A helical minibinder against coenzyme F420-0:L-glutamate ligase

The starting design was a minibinder of 67 residues that laid two helices against bacterial coenzyme F420-0:L-glutamate ligase. All structures and all gains or losses in binding described here were computed, and none was checked by experiment.

Target sequence: MKSISIIGIEGIPEIQPGDDLSKLITEACEKEDIFIENGDILTITQKIVSKSESCLVDLDTINPSNLAKTWAQQWDRDPRLIELVFQKSKRISKMENGVLLTETEHGFYCINAGIDLSNVAGDNMATYLPLDSDKSAFNIRTSIKKTLGVNIAVIITDTWGRPWRVGVTNVAIGISGMSAFQDYRGLNDANGMDLKASIIAVVDELAAASELVMNKLDNIPVALIKGYTYVPYEGSINELIRPPEQDLFR

Starting binder sequence: SEEQMRETLAAMRRHFPKFVPVQFRLLRNIRLGNEEGIARAFKEYLFYSARADRLKARWFKLKYGLQ

Computed backbone of the complex, before any changes:
Amino acid sequence: MKSISIIGIEGIPEIQPGDDLSKLITEACEKEDIFIENGDILTITQKIVSKSESCLVDLDTINPSNLAKTWAQQWDRDPRLIELVFQKSKRISKMENGVLLTETEHGFYCINAGIDLSNVAGDNMATYLPLDSDKSAFNIRTSIKKTLGVNIAVIITDTWGRPWRVGVTNVAIGISGMSAFQDYRGLNDANGMDLKASIIAVVDELAAASELVMNKLDNIPVALIKGYTYVPYEGSINELIRPPEQDLFR
Amino acid sequence: SEEQMRETLAAMRRHFPKFVPVQFRLLRNIRLGNEEGIARAFKEYLFYSARADRLKARWFKLKYGLQ
């Protein structure tokens, strides 16, 4: 019988700039008698990575353009937040009907460029996406290897909507210690048929599954996944991003 | 028809190289605080964004047989 388990890591404190996430995660695990073992996968929400890496902006320091002011007023949005989205984007895919969909410098297409204001009551602070979430994942993975002597994979997650479907899911925005894909191409199914089109975005599936224990109401920013078999590999989230020439509808 | 789909794709491919530079200019002028440049680029952005939406809608209708 194949099974996996997913454990929400409780007891992670409010993250401040400069905090050592690997240390805080391992301490929380120890306190709850949760053992990080070889082959485990750690999923971590970008919000705590962004906070630890000082990806924070005081909205009171932002001087909005007239475009940001006008658009924000029309759609009952904060002009400072809209201006920050502009500053964190390299292209604007859609800007109408209250929707601001942009491409970030990372190549991500997401609403509001991944900028988040929720859960920061009373201080006009916004978080933006980590500069390099693959590197963030690598640093956490190698620090845990140094501290606990275990080889794991790390996935940095964010919550995004999806085209043509209602609702949001977690997706991977950075990885270390595994490939972004499970690639079945060049293999055959149980009937001997070629699996030419079967490339599974496994890190997105793992990110989505971990949301089930991380959820926004419980404020659990980290999950530990056990029992999923993967090949150790230094992958990159860029493996999942379509080249611009293959996406004629951007 | 397949011909109409090919024509629509060709129109989209001619349109996209014109739209992308406008997006860059708009965001560059925002970063520079150049309000006159923002206003000019935003007018161009609105024109090309609306045209892009019409072309995407036409292609979708042709591909799935919708009217």

On the binder's first helix, V20, Q23, L27, I30 and R31 followed the target from F86 to I92. On the second, E35, I38 and F42 covered the target's N66 and L67, and Y45 hydrogen-bonded to the backbone of its I92. The binder's M12, K56 and W59 gathered around F249 in a target loop. Each mutant was compared with its parent, the best design up to that point.

The first mutant changed Q to M at position 23, F to R at 24, A to E at 57 and F to Y at 60. It was predicted to bind worse. The parent's Q23 had rested against target R91 and F24 had grazed target K90, while the other two positions lacked steady contacts. The mutant could not be placed reliably, leaving the cause open.

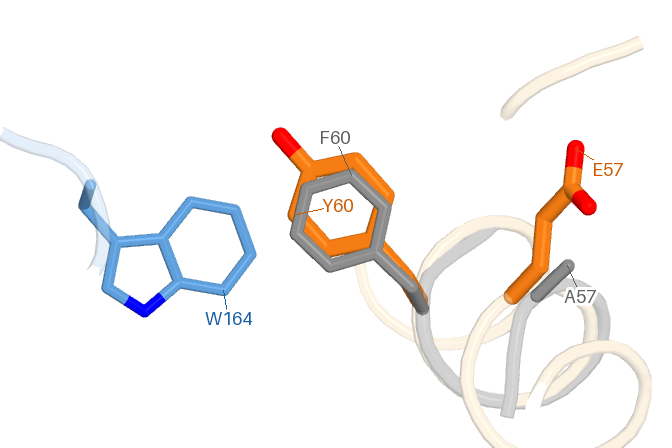
F to Y at 60 and A to E at 57, overlaid on the parent's pose near target W164, with old side chains gray, new ones orange and target residues blue. In every panel, a dashed line is a polar contact in that particular model; the description keeps to bonds found in a majority of the models.

Combining Q to M at position 23 and F to R at 24 with W to Y at 59 also gave worse predicted binding. The smaller ring replaced one that had touched target F249, but the binder's placement was again uncertain.

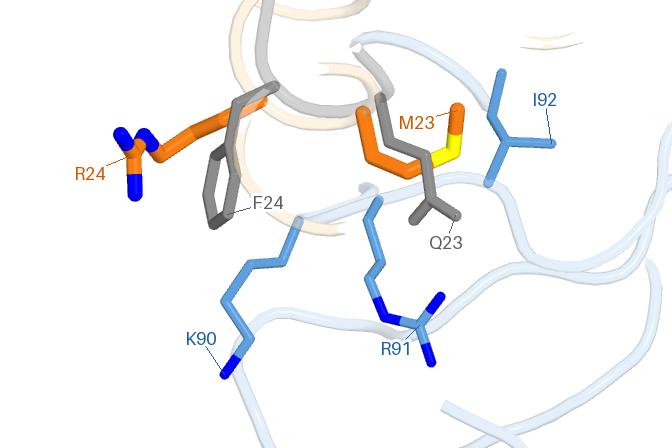
Q to M at 23 and F to R at 24, with target K90, R91 and I92.

With E to H at position 35, Y to I at 45 and D to H at 53, the design was predicted to bind worse. No dependable arrangement emerged. Removing the side chains that bonded to the target backbone at N66 and I92 may have outweighed any relief of repulsion from target E96.

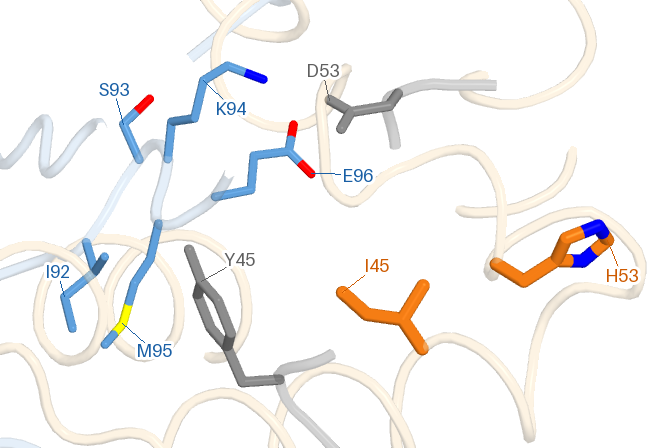
Y to I at 45 and D to H at 53, overlaid on the parent's pose beside target I92 to E96.

A mutant carrying V to I at position 20, L to A at 27, Y to W at 45 and W to Y at 59 was predicted to bind far better and became the parent. The small A27 kept only target R91 and I92 among the leucine's partners. W45 preserved the bond to the target's I92 backbone and spread over its S93, K94 and M95. I20 made only glancing contacts, and Y59 stayed on target F249. The binder's Q23, L26 and I30 newly reached target S93, I92 and Q87 respectively, with L26 leaving target L67. Less bulk at 27 may have let the helix settle against the strand, although no mutation was tested alone.

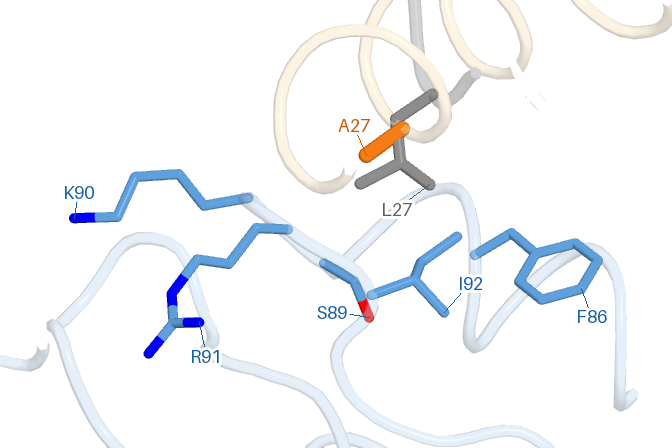
L to A at 27, with target F86 and S89 to I92.

Changing Q to N at position 23, A to K at 27 and K to T at 56 made predicted binding far worse. The parent's Q23 had hydrogen-bonded to target R91, and K56 to the backbone of target F249. The mutant had no trustworthy placement, but shorter side chains might miss those bonds, and a lysine beside target R91 could be repelled.

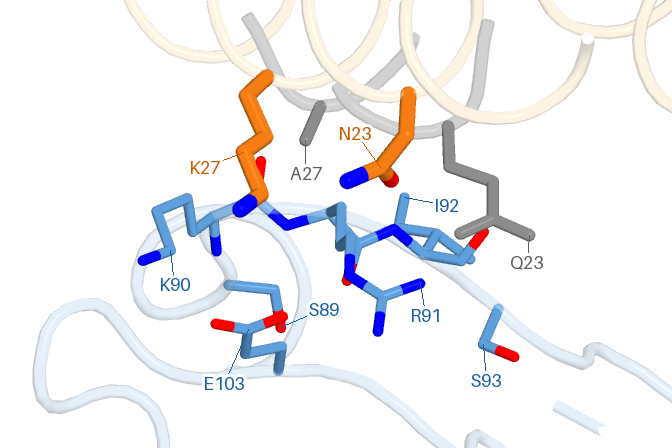
Q to N at 23 and A to K at 27, overlaid on the parent's pose along target S89 to S93.

The mutant with F to Y at position 42 was predicted to bind better and was carried forward. The ring remained against target L67 and also reached target M95, suggesting that the added hydroxyl usefully extended it across this nonpolar patch.

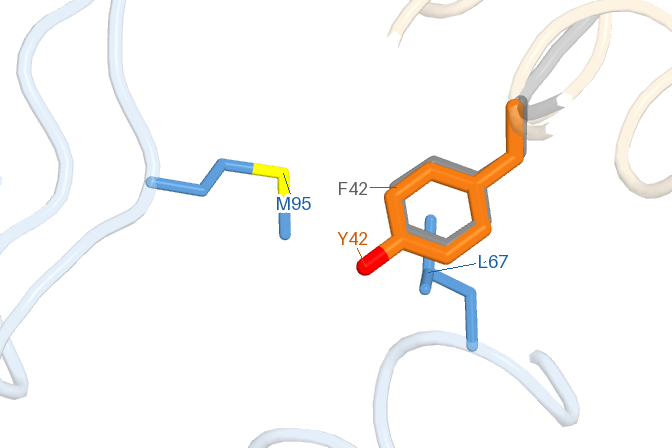
F to Y at 42, with target L67 and M95.

Next came Q to N at position 23, F to E at 24, A to L at 27 and W to Y at 45, together predicted to bind worse. L27 regained its broad contacts, yet N23 lost the hydrogen bond to target R91, E24 only brushed target K90, and Y45 left target K94 and M95. The binder's L26 also left target I92, consistent with leucine at 27 altering how the helix sat.

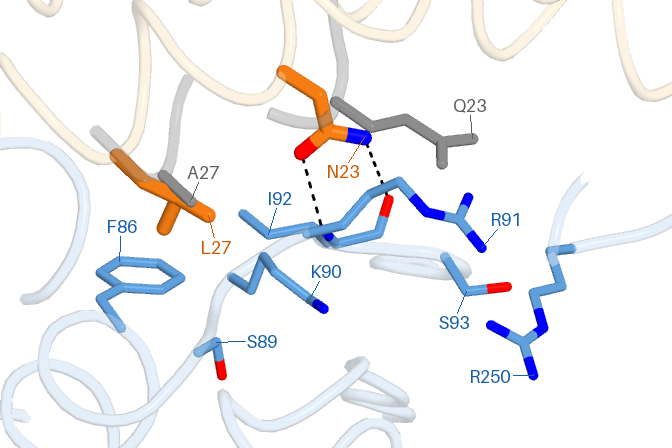
A to L at 27 and Q to N at 23, with target F86 and S89 to S93.

The combination of I to W at position 38, D to Y at 53 and K to L at 56 was predicted to bind far worse. W38 spread onto target N66, and Y53 hydrogen-bonded to target E96. However, E35 lost its hold on target N66, perhaps crowded by the tryptophan, and L56 let go of target F249. The new contacts apparently did not repay the lost backbone bonds.

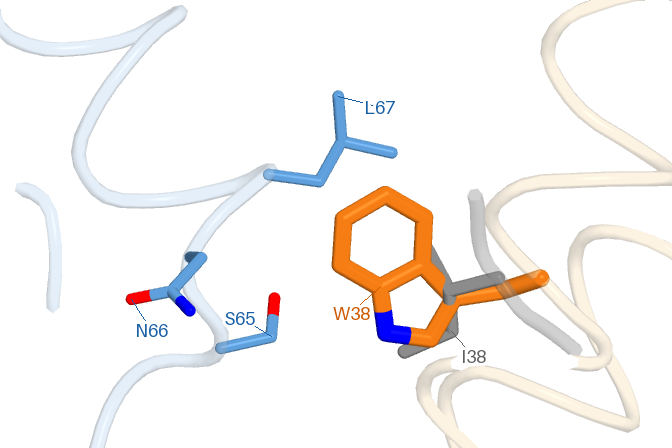
I to W at 38, with target S65, N66 and L67.

After F to Y at position 16, Q to N at 23, W to Y at 45 and K to Q at 56, predicted binding was far worse. N23 lacked the bond to target R91, and Y45 bonded to the target backbone at M95 instead of I92. The binder's Y16 left target L248, while Q56 and M12 left target F249, suggesting a loosened grip on the loop.

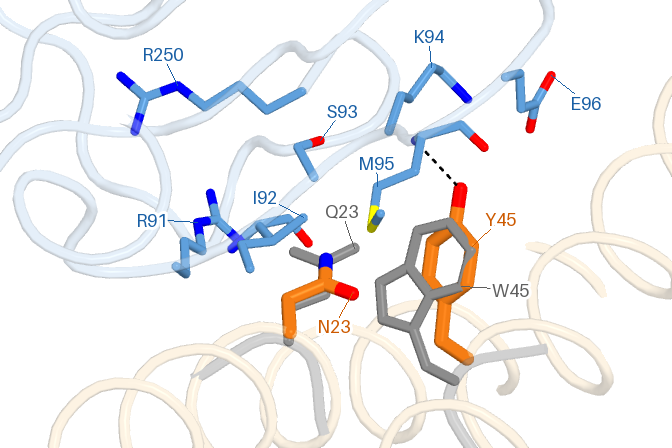
Q to N at 23 and W to Y at 45, with target R91 to E96.

A mutant with F to L at position 16, F to R at 24 and G to N at 65 was predicted to bind better and became the parent. L16 touched target E245 as well as L248, and I20 settled onto target P244 and E245. R24 lay against target R91, while N65 had no steady partner. A closer fit around the smaller leucine is plausible, but the credit could not be divided.

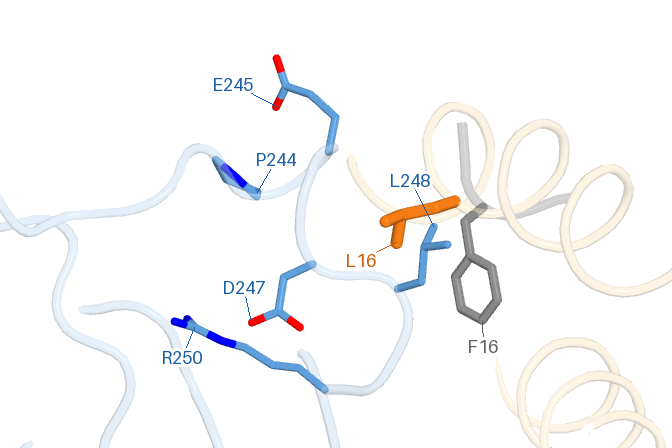
F to L at 16, with target P244, E245 and L248.

Introducing I to V at position 20, L to F at 26, I to L at 30 and E to Q at 35 gave a design predicted to bind far worse. V20 and Q35 lost their partners, while F26 and L30 met a different surface around target T229. Chemically modest mutations thus seemed, together, to have displaced the binder.

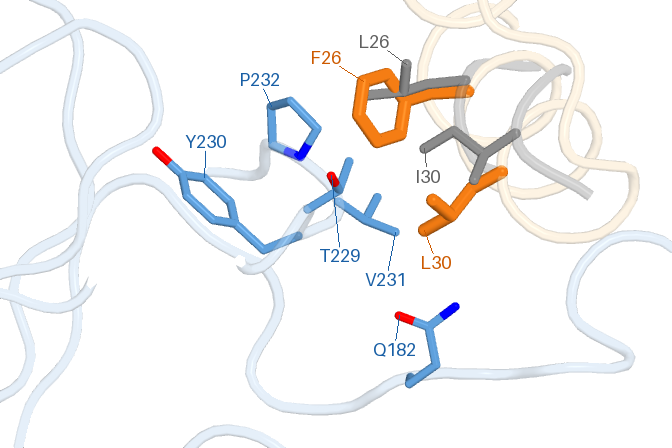
I to L at 30 and L to F at 26 near target T229 and P232, with the parent overlaid on the mutant's pose.

On its own, K to L at position 56 worsened predicted binding. Leucine still touched target F249 but could not reproduce lysine's hydrogen bond, in this parent to the backbone of target R250. The binder's F60 also left target F249. The amino group appeared worth keeping despite the like charge of target K94 nearby.

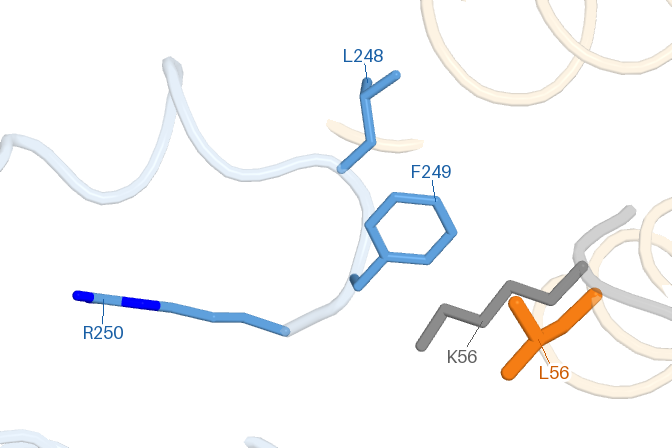
K to L at 56, with target L248, F249 and R250.

The single mutant with Q to I at position 23 was predicted to bind far worse. Glutamine had lain along target R91 to S93, hydrogen-bonding to R91 and, backbone to backbone, to I92. With isoleucine the binder sat differently, and this residue met target P232. A branched, nonpolar side chain probably could not maintain the polar fit to the strand.

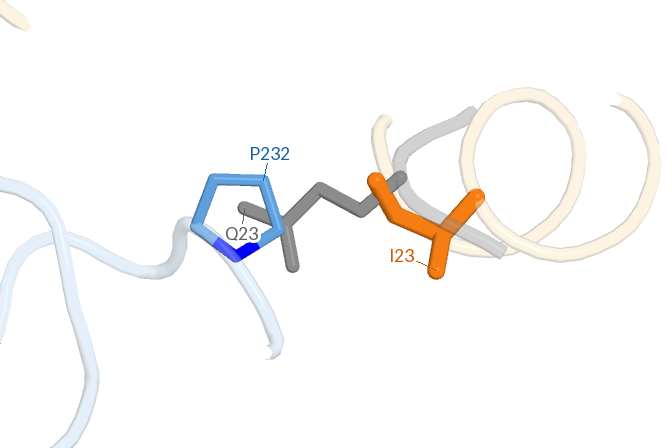
Q to I at 23 near target P232, with the parent overlaid on the mutant's pose.

Mutating L to A at position 26, Y to Q at 42, K to H at 56 and Y to M at 59 made predicted binding far worse. The original residues had covered target I92, L67 and F249. No reliable complex was obtained, possibly because several nonpolar patches were disturbed at once.

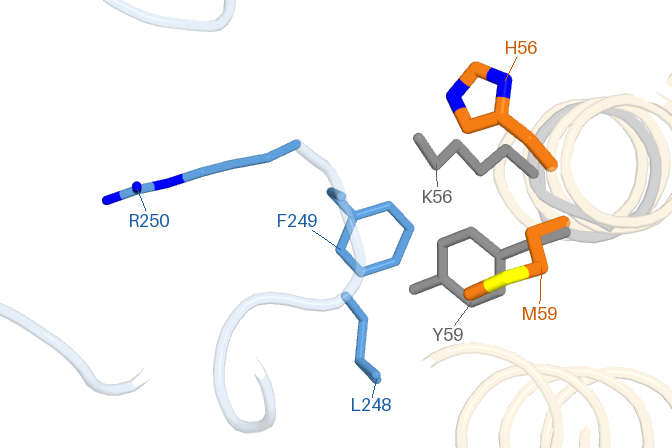
K to H at 56 and Y to M at 59, overlaid on the parent's pose beside target L248 to R250.

With L to F at position 26, A to M at 27, E to Q at 35 and W to N at 45, the design was predicted to bind far worse. F26 and M27 widened their contacts, but Q35 scarcely reached target N66. N45 kept the bond to the target's I92 backbone without covering its K94 and M95, hinting that the ring mattered as well as the bond.

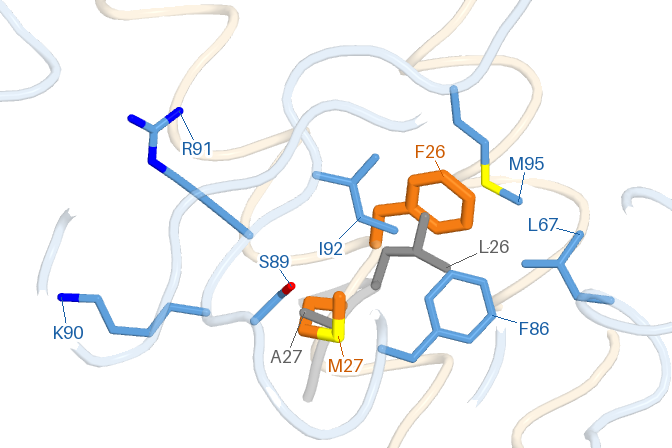
A to M at 27 and L to F at 26, with target L67, F86, I92 and M95.

The mutant bearing R to W at position 24, E to L at 35 and Y to M at 59 was likewise predicted to bind far worse. W24 added contact with target K90, but L35 could not supply the hydrogen bonds to target N66, and both M59 and M12 left target F249. Both ends of the interface appeared to suffer.

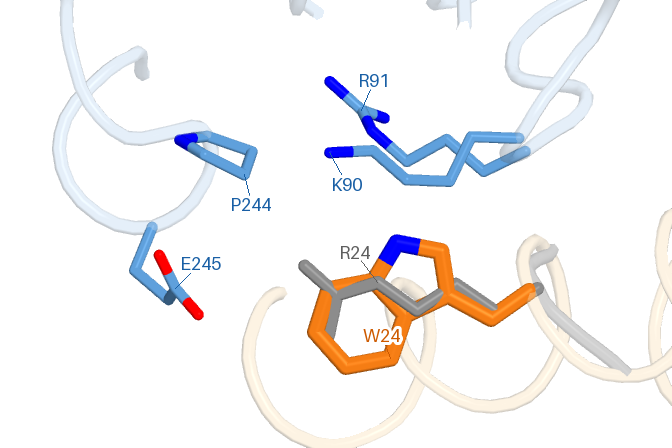
R to W at 24, with target K90, R91, P244 and E245.

The best design overall carried L16, I20, R24, A27, Y42, W45, Y59 and N65. It was predicted to bind far better than the start, with a confidently modelled interface.

Final binder sequence: SEEQMRETLAAMRRHLPKFIPVQRRLARNIRLGNEEGIARAYKEWLFYSARADRLKARYFKLKYNLQ

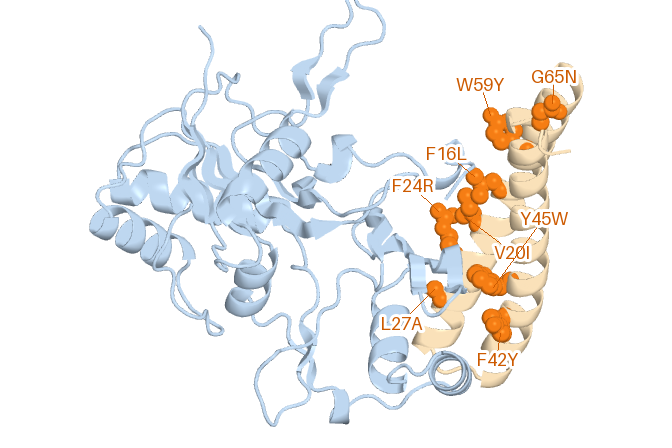
The final complex, with the target pale blue, the binder pale orange and side chains that differ from the start as orange spheres.

The predictions favored a binder that followed the target's K90 to M95 strand closely, with glutamine at binder position 23 for hydrogen bonding, a small alanine at 27 and a broad tryptophan at 45. At the target's N66 and L67, they favored glutamate at 35 and tyrosine at 42. Around the target's P244 to R250, they favored aliphatic residues at 16 and 20, lysine at 56 and aromatic rings at 59 and 60. Only the preferences at 23, 42 and 56 rested on single mutations. The changes to avoid were nonpolar replacements at 23 or 56 and combinations that gave up E35 or the cover over target F249, even when they added contacts elsewhere.